The target was prefoldin subunit beta from Methanococcus vannielii (residues unprefixed): MELPPNVQNQLMQFQQLQQQLQMIMYQKQQFETQLKEMEKAVEEMEKSTSDEVFKMAGGILVKRNKDEVKEELSEKMETMKLRVATFEKQEEKMQKRYAELQENLQKVIGQGH

The starting antibody Fv, numbered sequentially along its heavy (H:) and light (L:) chains, was: VH: QVQLQESGPGLVKPSETLSLTCTVSGFGMKYFSWHWVRQAPGKGLEWLGVINDGGISNYNTPFTSRLTISVDTSKNQFSLKLSSVTAADTAVYYCARDLLGLMQHWGQGTLVTVSS VL: EIVLTQSPDFQSVTPKEKVTITCRASQSVGFLLHWYQQKPDQSPKLLIKHAKTLQSGIPSRFSGSGSGTDFTLTINSLEAEDAATYYCQQITLYTVTFGQGTKLEIK

Structure prediction before any mutation:
Amino acid sequence: MELPPNVQNQLMQFQQLQQQLQMIMYQKQQFETQLKEMEKAVEEMEKSTSDEVFKMAGGILVKRNKDEVKEELSEKMETMKLRVATFEKQEEKMQKRYAELQENLQKVIGQGH
Amino acid sequence: QVQLQESGPGLVKPSETLSLTCTVSGFGMKYFSWHWVRQAPGKGLEWLGVINDGGISNYNTPFTSRLTISVDTSKNQFSLKLSSVTAADTAVYYCARDLLGLMQHWGQGTLVTVSS
Amino acid sequence: EIVLTQSPDFQSVTPKEKVTITCRASQSVGFLLHWYQQKPDQSPKLLIKHAKTLQSGIPSRFSGSGSGTDFTLTINSLEAEDAATYYCQQITLYTVTFGQGTKLEIK
Repeated sequence: MELPPNVQNQLMQFQQLQQQLQMIMYQKQQFETQLKEMEKAVEEMEKSTSDEVFKMAGGILVKRNKDEVKEELSEKMETMKLRVATFEKQEEKMQKRYAELQENLQKVIGQGH
Repeated sequence: QVQLQESGPGLVKPSETLSLTCTVSGFGMKYFSWHWVRQAPGKGLEWLGVINDGGISNYNTPFTSRLTISVDTSKNQFSLKLSSVTAADTAVYYCARDLLGLMQHWGQGTLVTVSS
Repeated sequence: EIVLTQSPDFQSVTPKEKVTITCRASQSVGFLLHWYQQKPDQSPKLLIKHAKTLQSGIPSRFSGSGSGTDFTLTINSLEAEDAATYYCQQITLYTVTFGQGTKLEIK
């Protein structure tokens, strides 16, 4: 019934890894959603013939030059793409560790019982 | 090896509480999470909820007001109570063990019919 | 909430043909996507774990692929005993979601 202490520690490590993986996946999704919204904004700005757009700043709308806002969004989008790529690499690493630890623990628990 | 068996009444009247027990044998309940899943006739699998060996549970959103899952590790059992049932709750009910994020071990399932 | 959408809902197939079933997640699940087989009047059986890894005892004609949001279950050279309903599943620490199922029948 009771598992050896080293196996119990590995189970705890697995549970912590599972929680960390869920958090990274959630964080990545948040950045992906923001990136999508920026892409939509640029798309709508490309459709417009106006030289100006309104930008939400602190709860008010401020009239801004379209080309300047578009450049700002492009810089933010580039940064966001890099952050998403970083989360993807972290997620991949953690998923690999997760699968390895899960398989090892299943063998130990399955062979012991 | 580990075995799970659902038990309880096969017939429940509308508005009453559906009550099932899953008995776990061949291995204890410590270190695992325990799920209830149901399947209405001809329909797909529907997850109801989970409970860990420490009694912490989480329920599928549509069931949060009617569903209670309990665990008794001293008896190697966990249970389901679903209140205020209707014909829509007629289903085969499965219990399942979650080891490290995988639901590999399932009970046979038990049909519960809600009928007047 | 993560929604898993399978395609097709139903397929009638001839033995020895290749069968492909897809599962699309509403948001990324990485490679934490699992496949189950359920034969009539039986409980579900774990078939493939982590999108691609065949569970012990499962015939090699089954394979899985994909990551993120798009996943595929393939049955290479279908056999009569493969007539069943197939479900994709994601499982987090807190919730479980199943696809709606894909029923395979033998022609």

All structures and binding outcomes described here were predicted by computation, and none was measured.

The first trial compared H:Y31R + L:G30Y + L:T92S with the starting design, the initial reference: the variant was predicted to bind more weakly. H:Tyr31 had hydrogen-bonded to Glu2 and Gln8 while resting against Leu3 and Leu11, L:Gly30 had grazed Met25, Glu91 and Gln95, and L:Thr92 had contacted Gln22. The variant could not be placed reliably on the target and was dropped. Losing the aromatic ring or crowding the glycine site may have hurt, but neither change was tested alone.

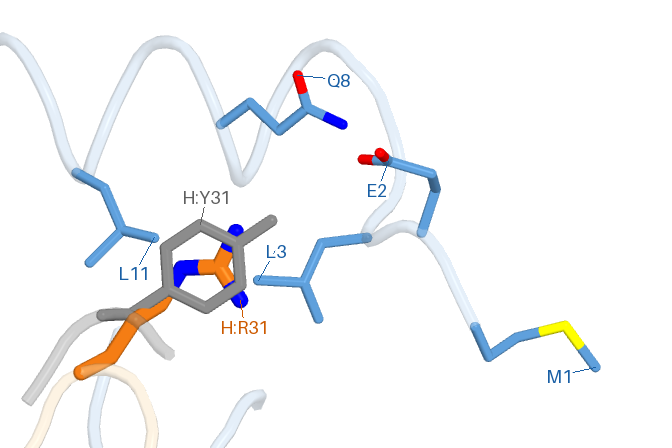
H:Y31R, with the old side chain in gray, the new one in orange, and target Met1, Glu2, Leu3, Gln8 and Leu11 in blue. Here and below, any dashes link polar atoms that lie close in one sampled model; the text counts only contacts that most of the models share.

The second trial examined L:L93G. Predicted binding was essentially unaffected, and the reference stood. This CDR-L3 leucine had lain against Gln18 and Gln19, whereas glycine only brushed Gln18 and Gln22. A hydrophobic side chain among polar glutamines had apparently contributed little, although new heavy-chain contacts near the target's ends may have offset its loss.

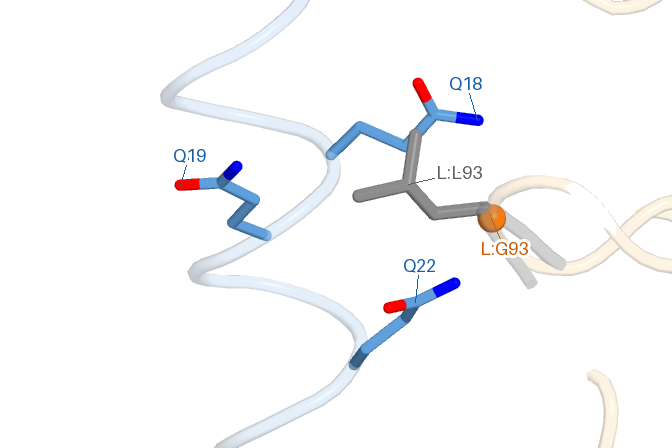
L:L93G beside target Gln18, Gln19 and Gln22.

Under L:L32F, the modelled interaction with the target was strongly favoured, and the variant became the reference. Leucine at this CDR-L1 position had contacted only Tyr98. Phenylalanine kept that contact and also reached Leu21 and Met25, bridging two helical stretches far apart in sequence. The larger, flat ring probably covered this nonpolar patch more completely. Elsewhere, H:Leu99 gained a backbone hydrogen bond to Gln106, and H:Phe27 lost contact with His113.

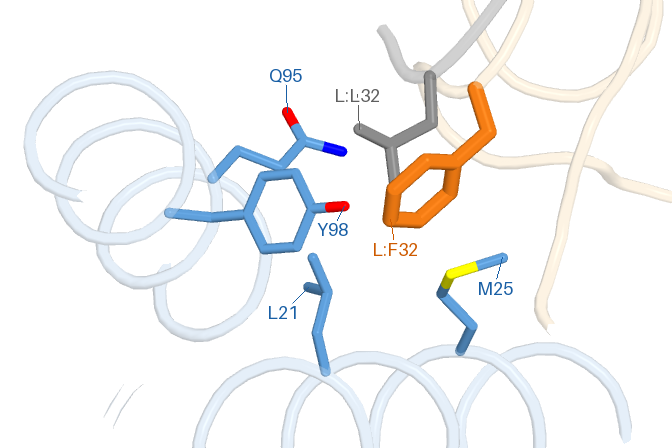
L:L32F among target Leu21, Met25, Gln95 and Tyr98.

The pair L:V29I + L:Q55M seemed not to matter for predicted binding and was not kept. Isoleucine in CDR-L1 only skimmed Met25, as valine had, and neither residue at L:55 in CDR-L2 engaged the target steadily. Contacts gained at the target's C-terminus were accompanied by losses at Leu11, Gln22 and Gln102.

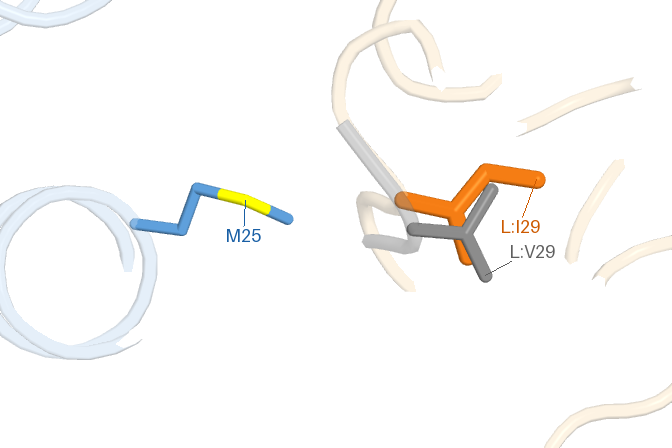
L:V29I beside target Met25.

L:Q55M, when placed alone in the reference, left computed binding about where it was and was set aside. Methionine, like glutamine, found no lasting partner, so the change in polarity presumably had little to act on.

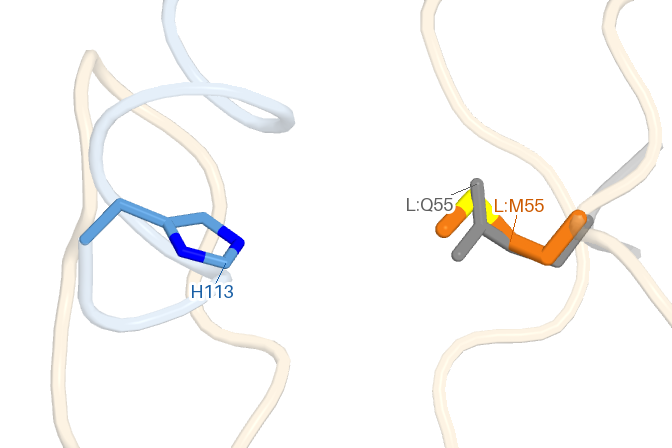
L:Q55M with target His113.

Next, H:Y31D + H:L99T was weighed against the reference: the variant was predicted to bind far more weakly and was rejected. H:Tyr31 in CDR-H1 had hydrogen-bonded to Glu2 and the Leu3 backbone while packing against Leu3 and Leu11. H:Leu99 in CDR-H3 had leaned on Gln106 and Ile109. No dependable binding arrangement emerged for the variant. Aspartate might have been repelled by Glu2, and both replacements offered less nonpolar surface, but their effects could not be separated.

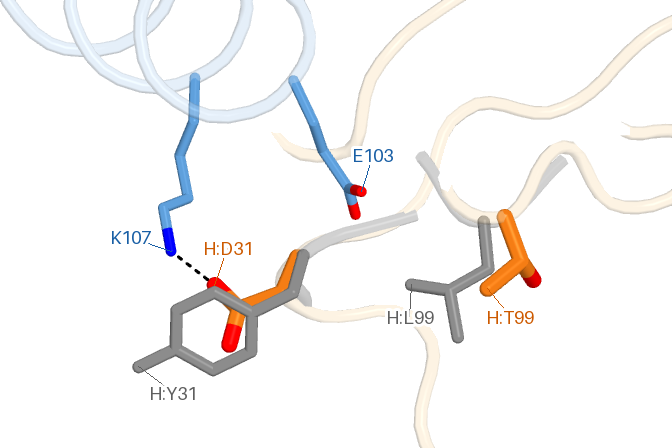
H:Y31D + H:L99T, with the old binder laid onto the new pose and target Glu103 and Lys107 drawn.

The seventh trial examined H:D53S + L:F32N + L:T92S. Expected binding was greatly diminished, and the reference was retained. H:Asp53 had made no steady contact and L:Thr92 had only grazed Gln22, whereas L:Phe32 had spanned Leu21, Met25 and Tyr98. Replacing that ring with a small polar amide was the likeliest cause, though the mutations came together and the variant's position on the target was uncertain.

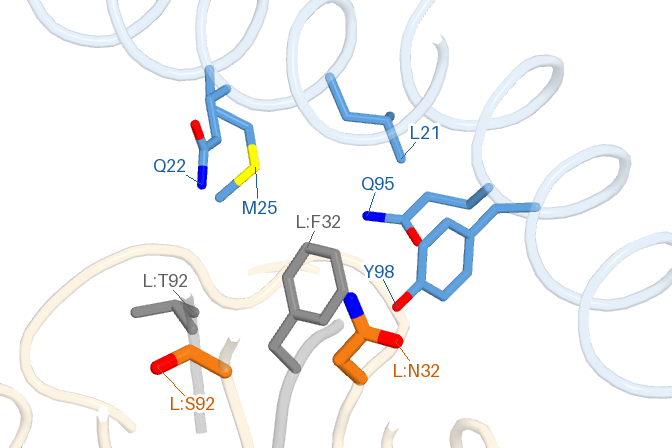
L:F32N + L:T92S with target Leu21, Gln22, Met25, Gln95 and Tyr98.

Under L:T92D, the predicted interaction was largely unaffected, and the mutation was not adopted. Aspartate met Gln22 as lightly as threonine had, suggesting that this CDR-L3 position could accept a charge without profiting from it.

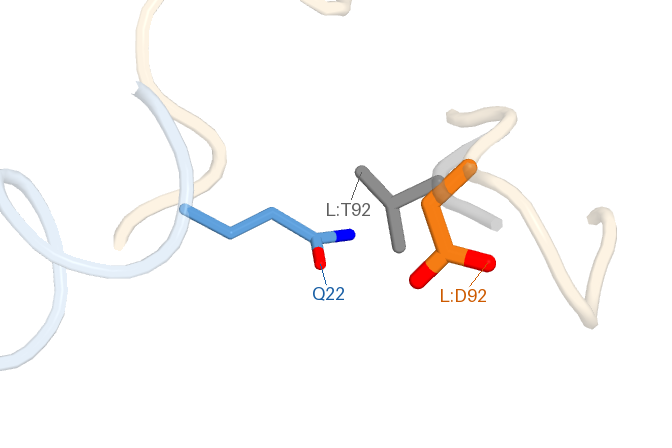
L:T92D beside target Gln22.

The combination L:V29I + L:L93G seemed to help predicted binding slightly and became the reference. L:Ile29 still only brushed Met25, glycine gave up the leucine's contacts with Gln18 and Gln22, and H:Phe27 picked up Gln111. These changes did not clearly explain the gain, and both mutations had previously appeared in neutral trials.

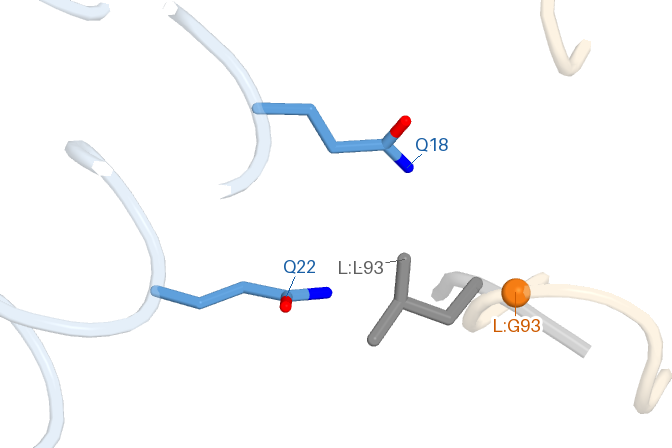
L:L93G with target Gln18 and Gln22.

H:G54D + L:Q55N, when introduced into this reference, left modelled binding much as it was and was not carried forward. Neither the CDR-H2 nor the CDR-L2 position held on to the target before or after, so the new polar groups apparently had nothing to pair with across the interface.

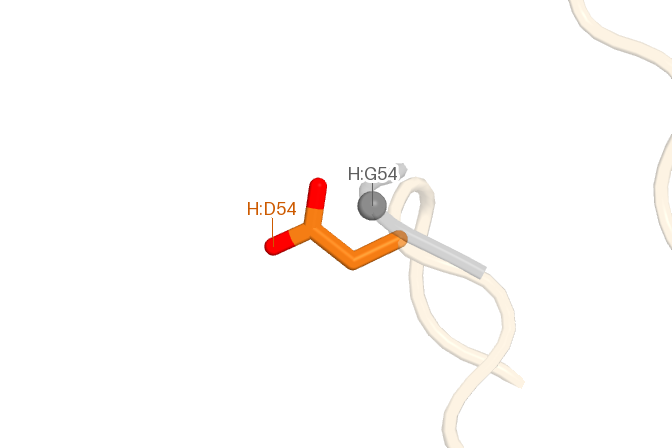
H:G54D, with no target residue close enough to draw.

The eleventh trial set H:I56N + L:Q55M + L:I91L against the reference: the two designs were predicted to bind about equally, and the reference stayed. H:56 in CDR-H2 and L:91 in CDR-L3 remained without steady contacts, while L:Met55 just reached Gly112 and His113. Two hydrogen bonds formed between the heavy chain and Gln111, but H:Tyr31 lost its bond to the Leu3 backbone, an exchange that brought no evident benefit.

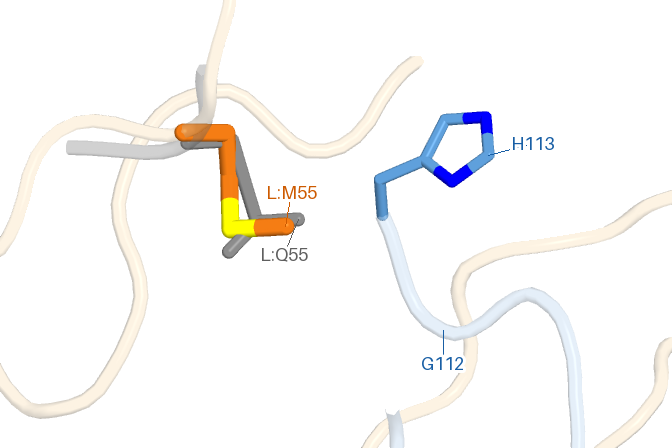
L:Q55M beside target Gly112 and His113.

The twelfth trial examined H:D98E + L:I29V. Computed binding was practically unchanged, and neither mutation was kept. Lengthening the acidic CDR-H3 side chain still gave it no stable partner on the target, and restoring valine preserved the faint contact with Met25. One carbon more or less appeared to matter little at these sites.

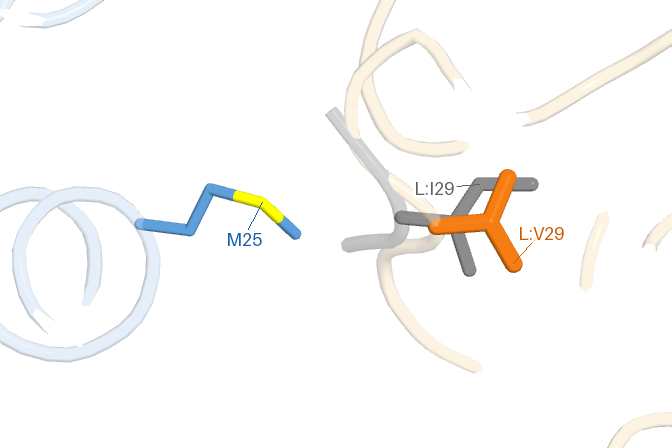
L:I29V beside target Met25.

Under L:I91L alone, the expected interaction was neither favoured nor disfavoured, and the reference remained. Neither isomer made lasting contact with the target. H:Arg97 gained a hydrogen bond to the Gly110 backbone and L:His50 lost contact with Ala99, without apparent net effect.

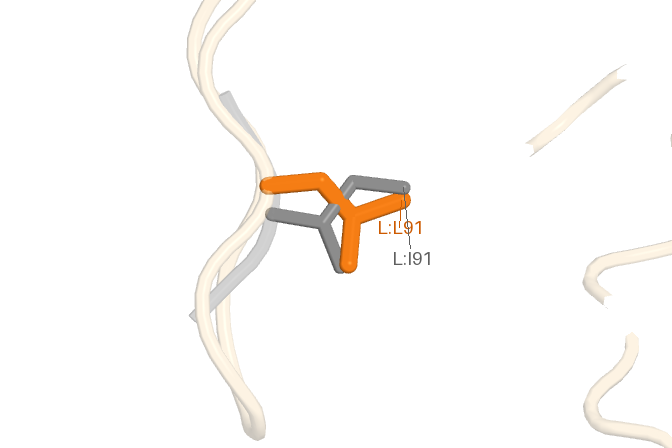
L:I91L, with no target residue near enough to show.

The combination H:I56N + L:I91L + L:Y94S seemed to help predicted binding slightly and was adopted. None of the three positions touched the target steadily before or after, and L:His50 again lost Ala99, so the contacts did not account for the gain. Only L:Y94S in CDR-L3 had not appeared in a neutral trial, but it was never tested alone.

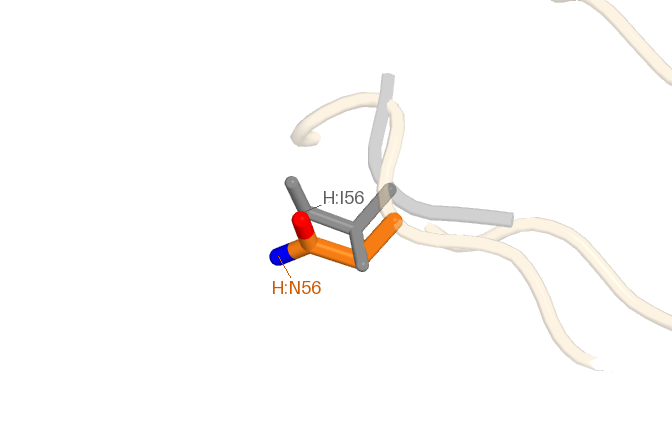
H:I56N, with no target residue within drawing distance.

This last reference was the best design, carrying H:I56N + L:V29I + L:L32F + L:I91L + L:L93G + L:Y94S. It was predicted to bind far better than the starting Fv, with moderate confidence in the modelled interface. Its sequence was: VH: QVQLQESGPGLVKPSETLSLTCTVSGFGMKYFSWHWVRQAPGKGLEWLGVINDGGNSNYNTPFTSRLTISVDTSKNQFSLKLSSVTAADTAVYYCARDLLGLMQHWGQGTLVTVSS VL: EIVLTQSPDFQSVTPKEKVTITCRASQSIGFFLHWYQQKPDQSPKLLIKHAKTLQSGIPSRFSGSGSGTDFTLTINSLEAEDAATYYCQQLTGSTVTFGQGTKLEIK

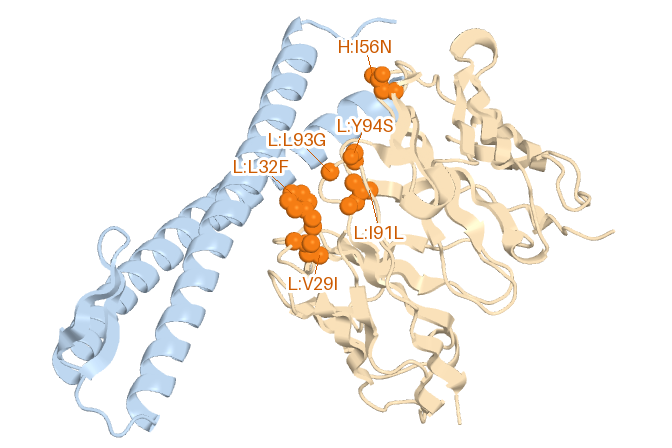
The final complex, with the target in pale blue, the binder in pale orange, and side chains differing from the start as orange spheres.

Above all, the predictions favoured a large aromatic side chain at L:32, where phenylalanine covered Leu21, Met25 and Tyr98, next to L:Phe31 on Gln95 and Tyr98. The best design also kept the nonpolar CDR-H3 side chains against the helices: H:Leu99 on Gln106 and Ile109, H:Leu100 on Phe14 and Leu105, and H:Leu102 on Gln102. At the target's N-terminus, H:Tyr31 supplied both a ring for packing and hydrogen bonds. Polar contacts left untested by mutation included salt bridges from H:Lys30 to Glu2 and from L:Lys49 to Glu103, and a hydrogen bond from L:His50 to Gln102.

The predictions tolerated the changes tried at L:29, L:55, L:91 and L:93, but rewarded them little. They argued against a charged residue at H:31 or a small polar one at H:99 or L:32, with the caution that each had been tried only alongside other mutations.